Mutational analysis of an antibody Fv modelled against a haloacid dehalogenase

The target was haloacid dehalogenase from Pseudomonas syringae: MLIVFDLGGVLVELGPDIRLHARPDAAVEVDGLLRQYCLGLISTQVFSERLSDIYNWADGPKSFVQWFVRRRITGVQPGAERLLTELASRQVAVALFSNINEAVWTSLNKYPVLDACAYKLLSFQHHLMKPDQRFNKLVEDVSGYDKGQILYFDDSAANIEAGHARGWVSHLVNPDTAIKEIRQYLESYDSDAVI

The starting Fv, numbered sequentially along each chain, was: VH: EVQLVESGGGLVQPGRSLKLSCLASGSTSRFSWMKWIRQAPGKGLEWVASINGGGKNTYYADTVKGRFTISRDNARNTLYLQMTSLRSEDTALYYCAADQYGRFFKIKDFWGPGTVVTVSS VL: EIVLTQSPTTMAASPGEKVTLNCLASSSVNYMTWYQQKSGASPKLWIYGTSNLASGVPNRFSGSGSGTSYSLAISSMEAEDVATYYCLHYGFDGSYTFGAGTKLELK

Backbone model:
């Protein structure tokens, strides 16, 4: 079986979205730039220049990106690294399946266990976003696992609905307890195999 | 009960080809990873090749890369090793090993008794 | 590529003795696997994830280690423990590396 993990709210703890700080008259432009950046349709340079202008960022675009990343990433979820290491030590295949931009993904390089996962399906690299069914199909095509061989964990109900529609065994998790819920679910397979 | 049985071993001359098979018996057994491991006479275990549950991802030891091809037929619960350009150092007992499907923390694997390949003129 | 060096190459122990078998990795790793192979038999998974005993493995066995240094220990040697023990590491890239093995004999 292939285990498919979302990053934000599942393996990675995310901070507040920068849209909370946008002026109301800039909110639509900020949302559009965030979406384009997440899809990899604009570069980090274009993103940072546009957003630093909108936010009137005194220290320039590079400083803005550093602040944006630091605010967005608060760390990996407690127990996520151990879970991924345990699965790897047992040769269990893992795919990361994430709506994520280049700057945030690059900042996760301090967690080598994420980079070492067998498959990484990242929206900015493939120009597709969840819950687009074409992105679910890409996970199947890249990994070679059949729909019935996929266990999917995500904290977004829309993404889980798309997983169900694709024929994946899909589980909605609460970000506050995600690692515990995943571990408990996977352990149920081990217990059923004994019986 | 699950049993793995290798076949297709034998005596062959250097430069020839041989195809090993591994048949899993047990009515509904499913496997994740399947592997070939070999053991030369009086020597230790050496990994040869691995294939994932879906059959798309294959991995090879450097000593066999380009000469050996691992494949599987999930409908028949059969693993294959196509060996070409055989050398005397390929002489070994070839084991089939398979990981039980649906195990994430309490893993279990199965090994066959092996099939002997002898490469000699 | 990771190289695993097992020591000692051969060990003999009397019934009831404590046994420790070592596996040294050429670079730091996060886990180790152990197999037992009795003469004339196929290998059996013995310890996985550094310290987890496979099904049917007696509780006198234990595994430990971190970084480059890993070990398999037997708290009290029994005649049935006579075998060759292999350490194994497999990476995220699908690679596999066996140590050369330690042959454990009854003294």
């Amino acid at each position: 079986m292939l285990i498919v993990f979302d990053l934000g709210g599942v393996l990675v703890e995310l901070g507040p979205d920068i849209r909370l700080h946008a002026r109301p008259d800039a909110a639509v432009e900020v949302d559009g730039l965030l979406r384009q950046y997440c899809l990899g349709l604009i570069s980090t340079q274009v993103f940072s220049e546009r957003l630093s202008d909108i936010y009137n960022w005194a220290d320039g675009p590079k400083s803005f990106v550093q602040w944006f990343v630091r605010r967005r990433i608060t760390g990996v979820q407690p127990g996520a690294e151990r879970l991924l290491t345990e699965l790897a030590s047992r040769q269990v295949a893992v795919a990361l399946f994430s709506n994520i931009n280049e700057a945030v993904w690059t900042s996760l390089n301090k967690y080598p266990v994420l980079d070492a996962c067998a498959y990484k399906l990242l929206s900015f690299q493939h120009h597709l976003m969840k819950p687009d069914q074409r992105f679910n199909k890409l996970v199947e095509d890249v990994s070679g696992y059949d729909k019935g061989q996929i266990l999917y964990f995500d904290d977004s109900a829309a993404n889980i609905e798309a997983g169900h529609a694709r024929g994946w065994v899909s589980h909605l998790v609460n970000p506050d307890t995600a690692i515990k819920e995943i571990r408990q679910y996977l352990e149920s397979y081990d217990s059923d195999a004994v019986i | 009960e699950v049993q793995l049985v290798e076949s297709g071993g034998g005596l062959v001359q250097p430069g020839r080809s041989l195809k090993l098979s591994c048949l899993a018996s047990g009515s509904t057994s499913r496997f994740s990873w399947m592997k070939w491991i070999r053991q030369a006479p009086g020597k230790g275990l050496e990994w040869v090749a691995s294939i994932n549950g879906g059959g798309k991802n294959t991995y090879y030891a450097d000593t066999v890369k380009g000469r050996f091809t691992i494949s599987r037929d999930n409908a028949r619960n059969t693993l294959y090793l196509q060996m070409t350009s055989l050398r005397s150092e390929d002489t070994a007992l070839y084991y089939c090993a398979a990981d039980q499907y649906g195990r994430f923390f309490k893993i279990k694997d199965f090994w066959g008794p092996g099939t002997v390949v002898t490469v000699s003129s | 590529e990771i190289v695993l060096t097992q020591s000692p190459t051969t060990m003999a122990a009397s019934p009831g003795e404590k046994v420790t078998l070592n596996c040294l990795a050429s670079s730091s790793v996060n886990y180790m696997t152990w197999y037992q192979q009795k003469s004339g038999a196929s290998p059996k998974l013995w310890i996985y994830g550094t310290s987890n005993l496979a099904s049917g493995v007696p509780n006198r066995f234990s595994g430990s280690g971190s970084g480059t240094s890993y070990s398999l220990a037997i708290s009290s040697m029994e005649a049935e423990d006579v075998a060759t023990y292999y350490c194994l590491h497999y990476g995220f890239d699908g690679s596999y590396t066996f140590g050369a093995g330690t042959k454990l004999e009854l003294k």

All structures and effects were computed, by comparing predicted interfaces, and none was measured.

Taken on its own, VL G49->L appeared to disfavor predicted binding strongly. The CDR-L2 glycine had just grazed target S89 and R90, and the variant could not be placed reliably on the target. There was probably too little room for a leucine.

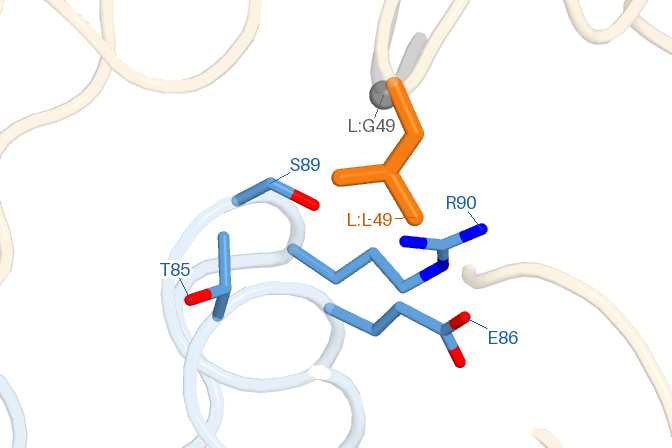
VL G49->L overlaid on the parent pose near target S89 and R90, with the old residue gray, the new one orange and target residues blue. Each close-up shows one of several predicted models, with close polar atoms joined by dashes; the text counts only contacts that most of the models share.

With VH I107->W + VL Y90->H, predicted affinity was greatly lowered. VH I107 had rested against target R90, while VL Y90 had hydrogen-bonded to the backbone of target S89 and lain along S89, R90 and Q91. No dependable pose emerged, and either the added bulk or the smaller ring could have been responsible.

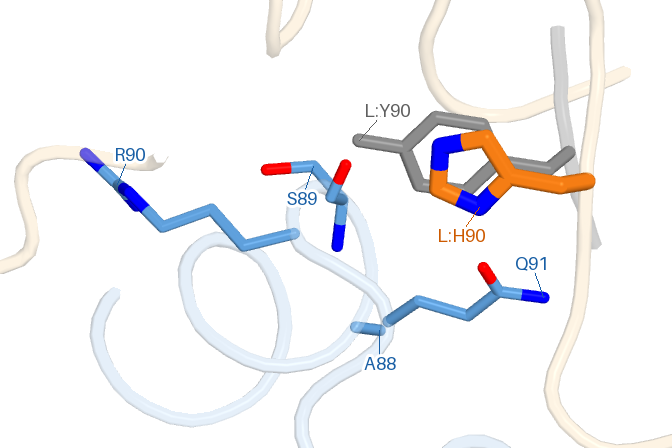
VL Y90->H beside target S89, R90 and Q91.

For VH K106->R + VL Y48->Q, the predicted verdict was impairment. VH K106 had contacted target D190, partly through its backbone, and the framework residue VL Y48 had leaned on target R90. Arginine kept the charge, whereas glutamine removed an aromatic face suited to an arginine neighbor, but the uncertain pose left the cause open.

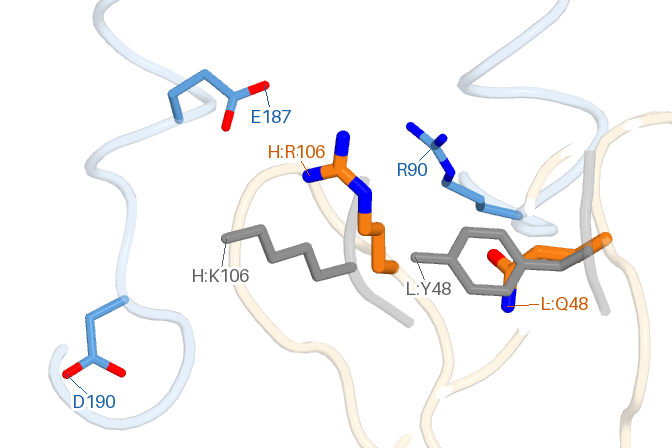
VH K106->R + VL Y48->Q with target R90, E187 and D190.

Introduced into the parent sequence, VH R103->H + VH F104->V produced a large loss in predicted binding. In CDR-H3, R103 had touched target A193, and F104 had filled a hydrophobic patch of target M1, I3, V92, L186 and Y189. The variant had no reliable pose. Valine may have underfilled the patch, although the two mutations were not separated.

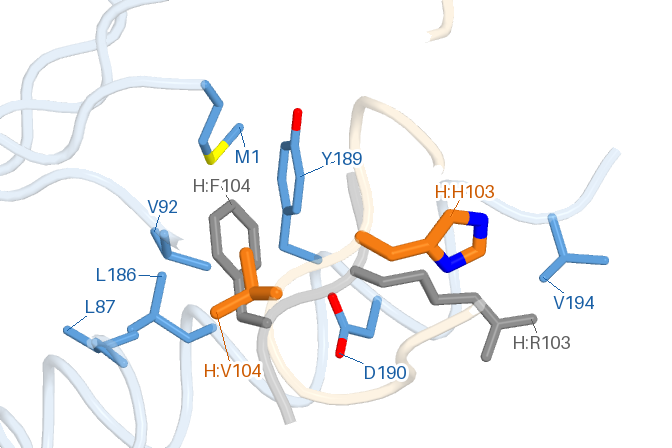
VH R103->H + VH F104->V near target M1, V92, L186, Y189 and D190.

When VH Y101->L was introduced, predicted binding improved. The tyrosine had contacted only target M1. Leucine also reached target V92 and made a backbone hydrogen bond to S191, suggesting that a compact aliphatic group fitted this nonpolar spot better. The pose shifted, so that VH S29 bonded to target Q149, VH D99 bonded to Q91 and VH R103 moved to D190, while VH F104 left M1 and I3. This variant became the parent sequence.

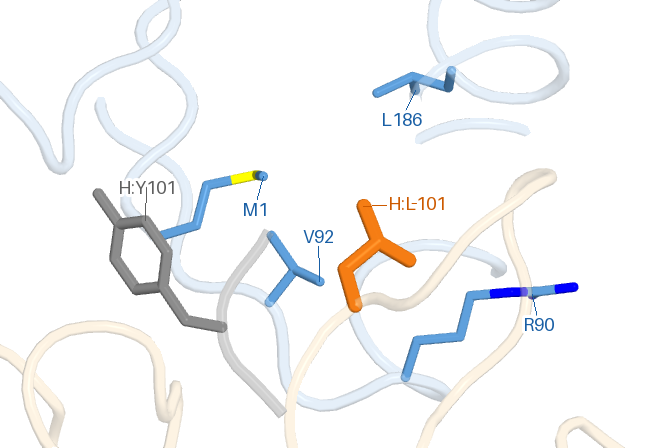
VH Y101->L near target M1, R90, V92 and L186, with the old binder overlaid on the new pose.

Together, VH S29->D + VL G49->F appeared to disfavor modelled binding strongly. VH S29 had bonded to target Q149 through its backbone, and VL G49 had sat at the edge of target S89. No credible pose remained. Crowding at VL 49 would agree with the leucine result, though the new charge might also have contributed.

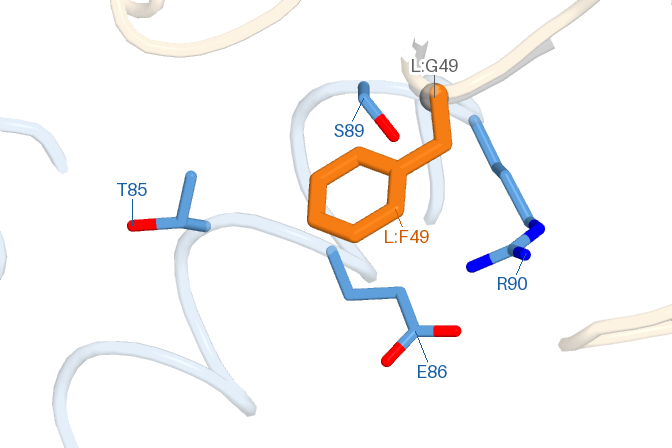
VL G49->F beside target E86, S89 and R90.

With VH R103->H + VL Y31->M, predicted affinity fell far below that of the parent sequence. VH R103 had formed a salt bridge with target D190, and VL Y31 had covered target A88 and S89. A mostly neutral histidine would replace that charge poorly, and methionine offered no flat ring, but without a trustworthy pose neither explanation could be checked.

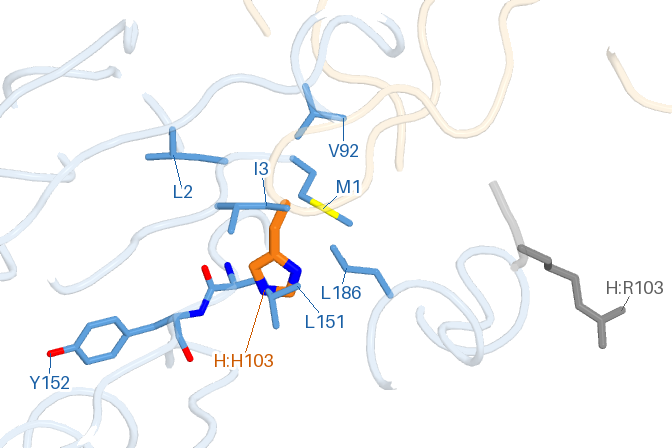
VH R103->H overlaid on the parent pose near target M1, I3, V92 and L186.

For VH I107->Y + VL Y90->F, the computed verdict was severe impairment. The new VH tyrosine still met target R90, and the VL phenylalanine still lay against S89 and Q91, but it lacked the hydroxyl to bond with the S89 backbone. The pose shifted, returning VH F104 to target M1 and I3 while separating VH L101 from V92 and VH N52 from Y119. Either mutation could have driven the loss.

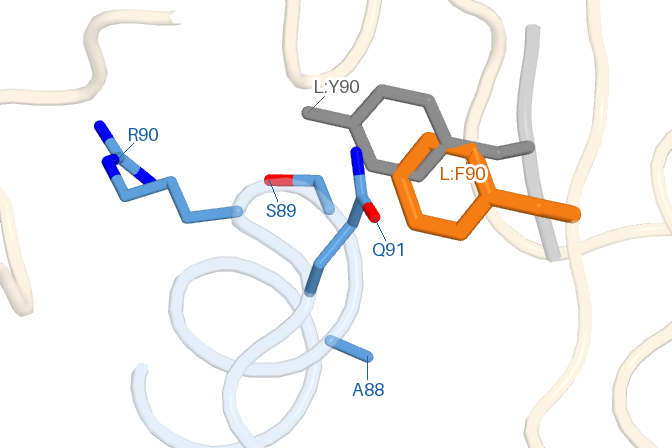
VL Y90->F beside target S89, R90 and Q91.

Introduced alone, VL Y90->D produced a large loss in predicted binding, and the complex could not be modelled reliably. Aspartate had neither the ring that covered target S89 and Q91 nor a hydroxyl to donate to the S89 backbone. Together with the histidine and phenylalanine variants, this suggested that the whole tyrosine was useful.

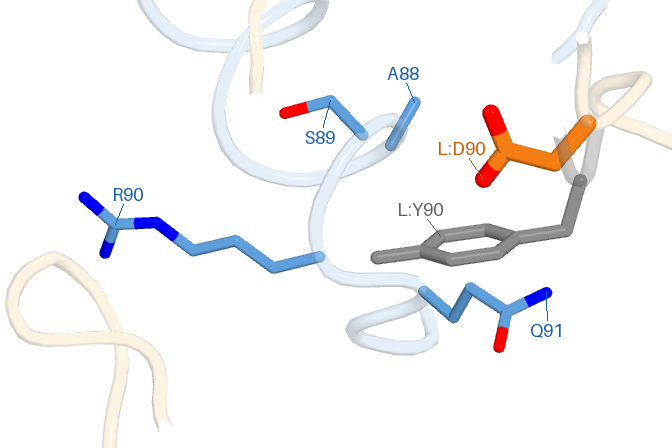
VL Y90->D beside target S89, R90 and Q91.

When VL G49->T was introduced, predicted binding declined sharply. Glycine had scarcely touched target S89, yet even this small polar replacement left the pose unresolved. All three substitutions at this position were consistent with a need for empty space or for glycine's backbone flexibility.

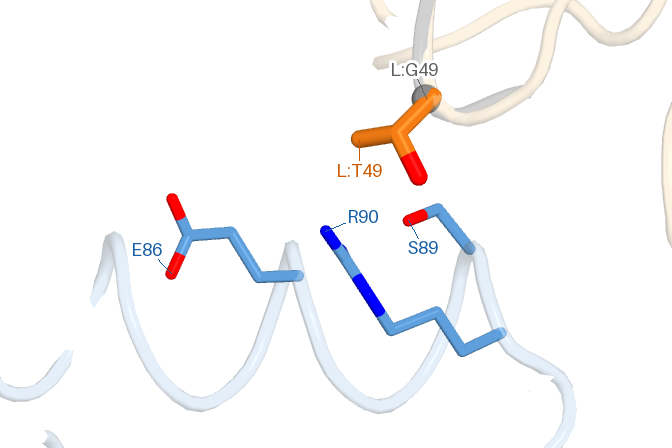
VL G49->T overlaid on the parent pose near target E86, S89 and R90.

On its own, VH F31->L appeared to disfavor predicted binding strongly. This CDR-H1 phenylalanine had only brushed target M1, and the variant gave no dependable pose. So slight a contact did not explain the loss.

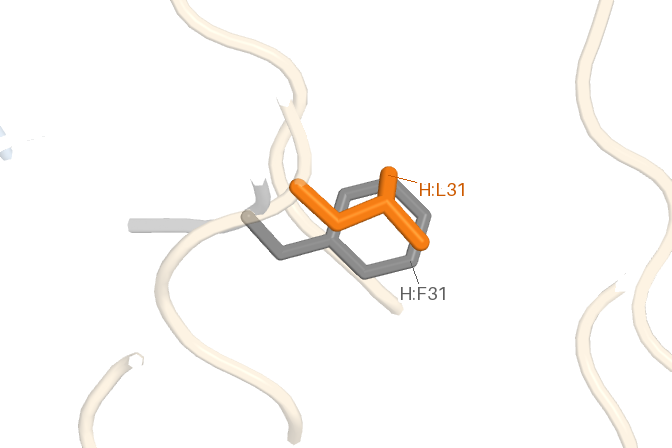
VH F31->L overlaid on the parent pose, with no target residue close enough to draw.

With VH W33->Y + VH D99->S, predicted affinity was raised. Tryptophan had pressed against target Q91 and bonded to its backbone, whereas tyrosine only skimmed Q91, A93 and A118. Serine kept the aspartate's hydrogen bond to Q91. Meanwhile VH K35 gained a bond to Q91, VH L101 reached target R90, and VH F104 made a backbone bond with E187. The smaller pair may have let neighboring residues settle closer. Both mutations entered the parent sequence.

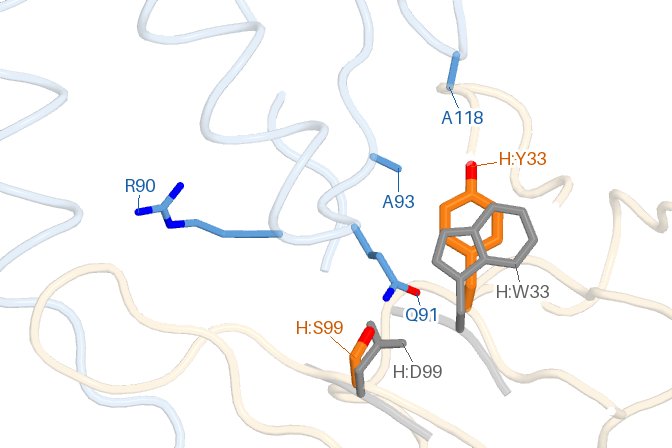
VH W33->Y + VH D99->S around target R90, Q91, A93 and A118.

For the reversion VH Y33->W, the predicted verdict was impairment. Tryptophan again lay against target Q91, but without its earlier hydrogen bond, and the backbone bond of VH F104 moved from target E187 to Y189. Tyrosine was therefore preferred alongside VH S99, despite its lighter contact. The serine's own contribution remained unknown.

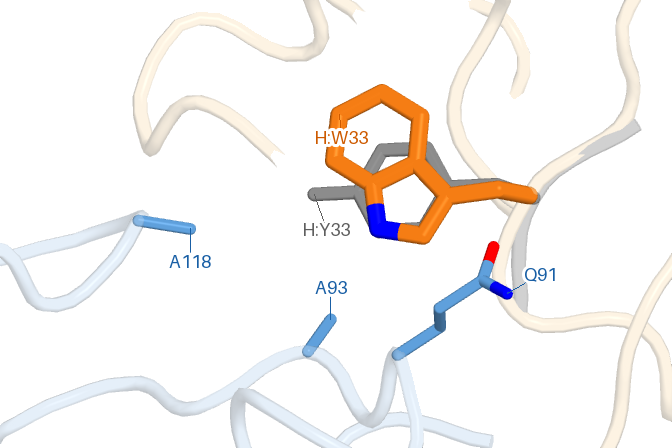
VH Y33->W near target Q91, A93 and A118.

Introduced into the parent sequence, VH F31->S + VH N57->A produced essentially no net change in predicted binding. Alanine gave up the asparagine's hydrogen bond and most of its contact with target Y119, while VH S29, S31 and S32 gained bonds to the backbone of target M1. Gains in CDR-H1 may have offset losses in CDR-H2, so a ring at VH 31 was evidently not indispensable. The parent sequence was kept.

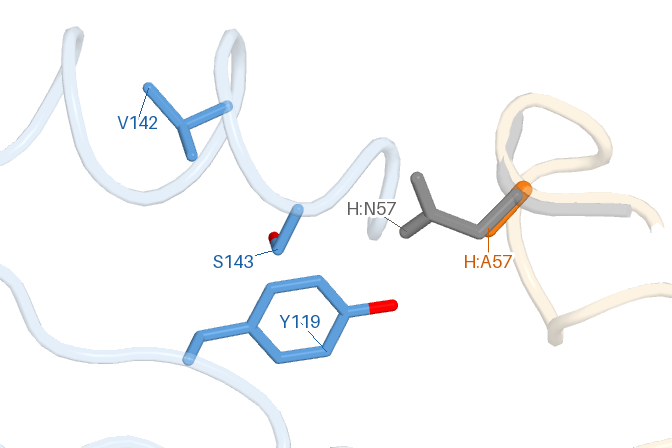
VH N57->A near target Y119, V142 and S143.

When VH G54->Y + VH R103->V was introduced, predicted binding declined. Where glycine had made only glancing contact, tyrosine spread over target G144, Y145 and D146 and bonded to the backbones of E140 and G144. Valine still touched target D190 and made a backbone bond with Y189, but carried no charge. VH G53, K56 and N57 lost contacts with target Y145, S143 and Y119, respectively, so the new contacts may have come at their neighbors' expense.

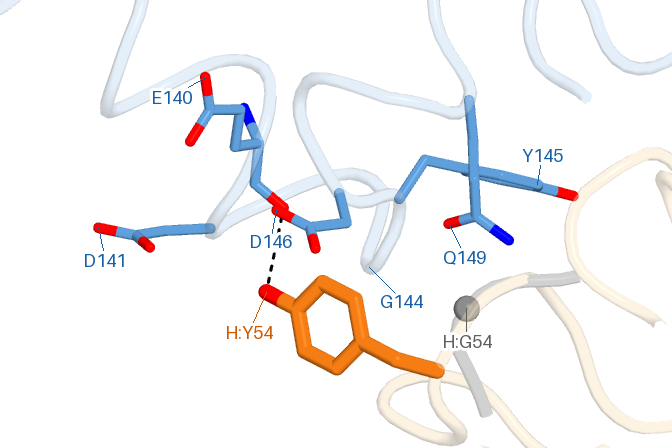
VH G54->Y near target E140, G144, Y145 and D146.

Taken together, VH K56->G + VH R103->K appeared to disfavor modelled binding. VH K56 had bonded to the backbone of target D141 and lain along S143 and G144, whereas glycine only grazed G144. The lysine at VH 103 formed a salt bridge with target D190, which made the truncation at VH 56 the likelier cause, though it was not tested alone.

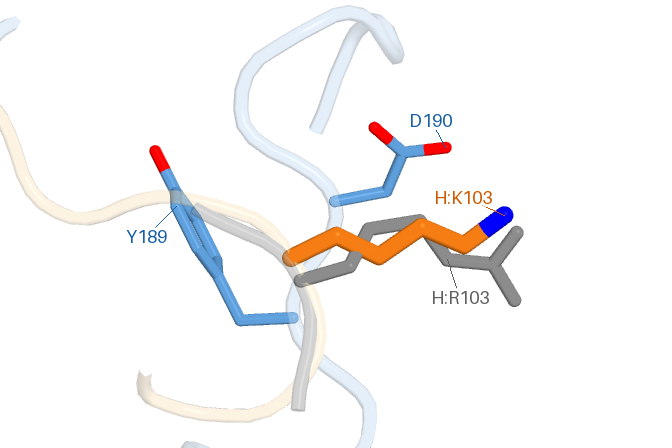
VH R103->K beside target Y189 and D190.

The best design carried VH W33->Y + VH D99->S + VH Y101->L. Its interface was modelled with confidence, and its predicted binding was far better than at the start: VH: EVQLVESGGGLVQPGRSLKLSCLASGSTSRFSYMKWIRQAPGKGLEWVASINGGGKNTYYADTVKGRFTISRDNARNTLYLQMTSLRSEDTALYYCAASQLGRFFKIKDFWGPGTVVTVSS VL: EIVLTQSPTTMAASPGEKVTLNCLASSSVNYMTWYQQKSGASPKLWIYGTSNLASGVPNRFSGSGSGTSYSLAISSMEAEDVATYYCLHYGFDGSYTFGAGTKLELK

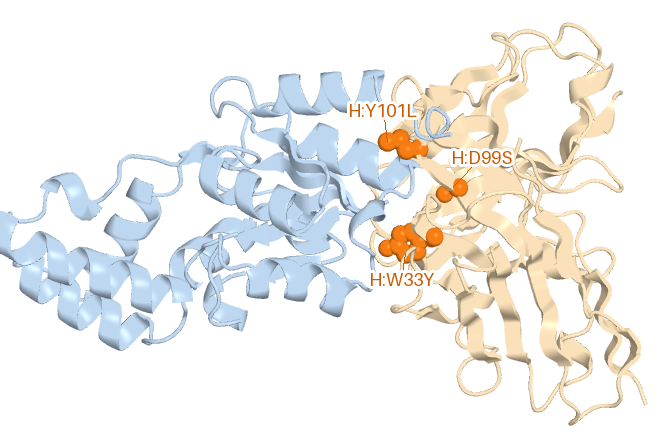
The final complex, with the target pale blue, the binder pale orange and the changed side chains as orange spheres.

Overall, the predictions favored a binder centered on target A88 to V92. They favored leucine at VH 101 against target M1, R90, V92 and Y189, and tyrosine over tryptophan at VH 33, with VH K35 and S99 hydrogen-bonding to Q91. Tyrosine at VL 90 and glycine at VL 49 were best retained beside target S89. VH F105, never mutated, supplied broad hydrophobic contact with target L87, R90 and L186.

Paired mutations gave weaker support for keeping the aromatic VH F104, VL Y31 and VL Y48, isoleucine at VH 107 against target R90, arginine at VH 103 near D190, and lysine at VH 56 reaching the D141 backbone. The predictions argued against adding a side chain at VL 49, placing leucine at VH 31, or assuming that a larger residue with more contacts would bind better.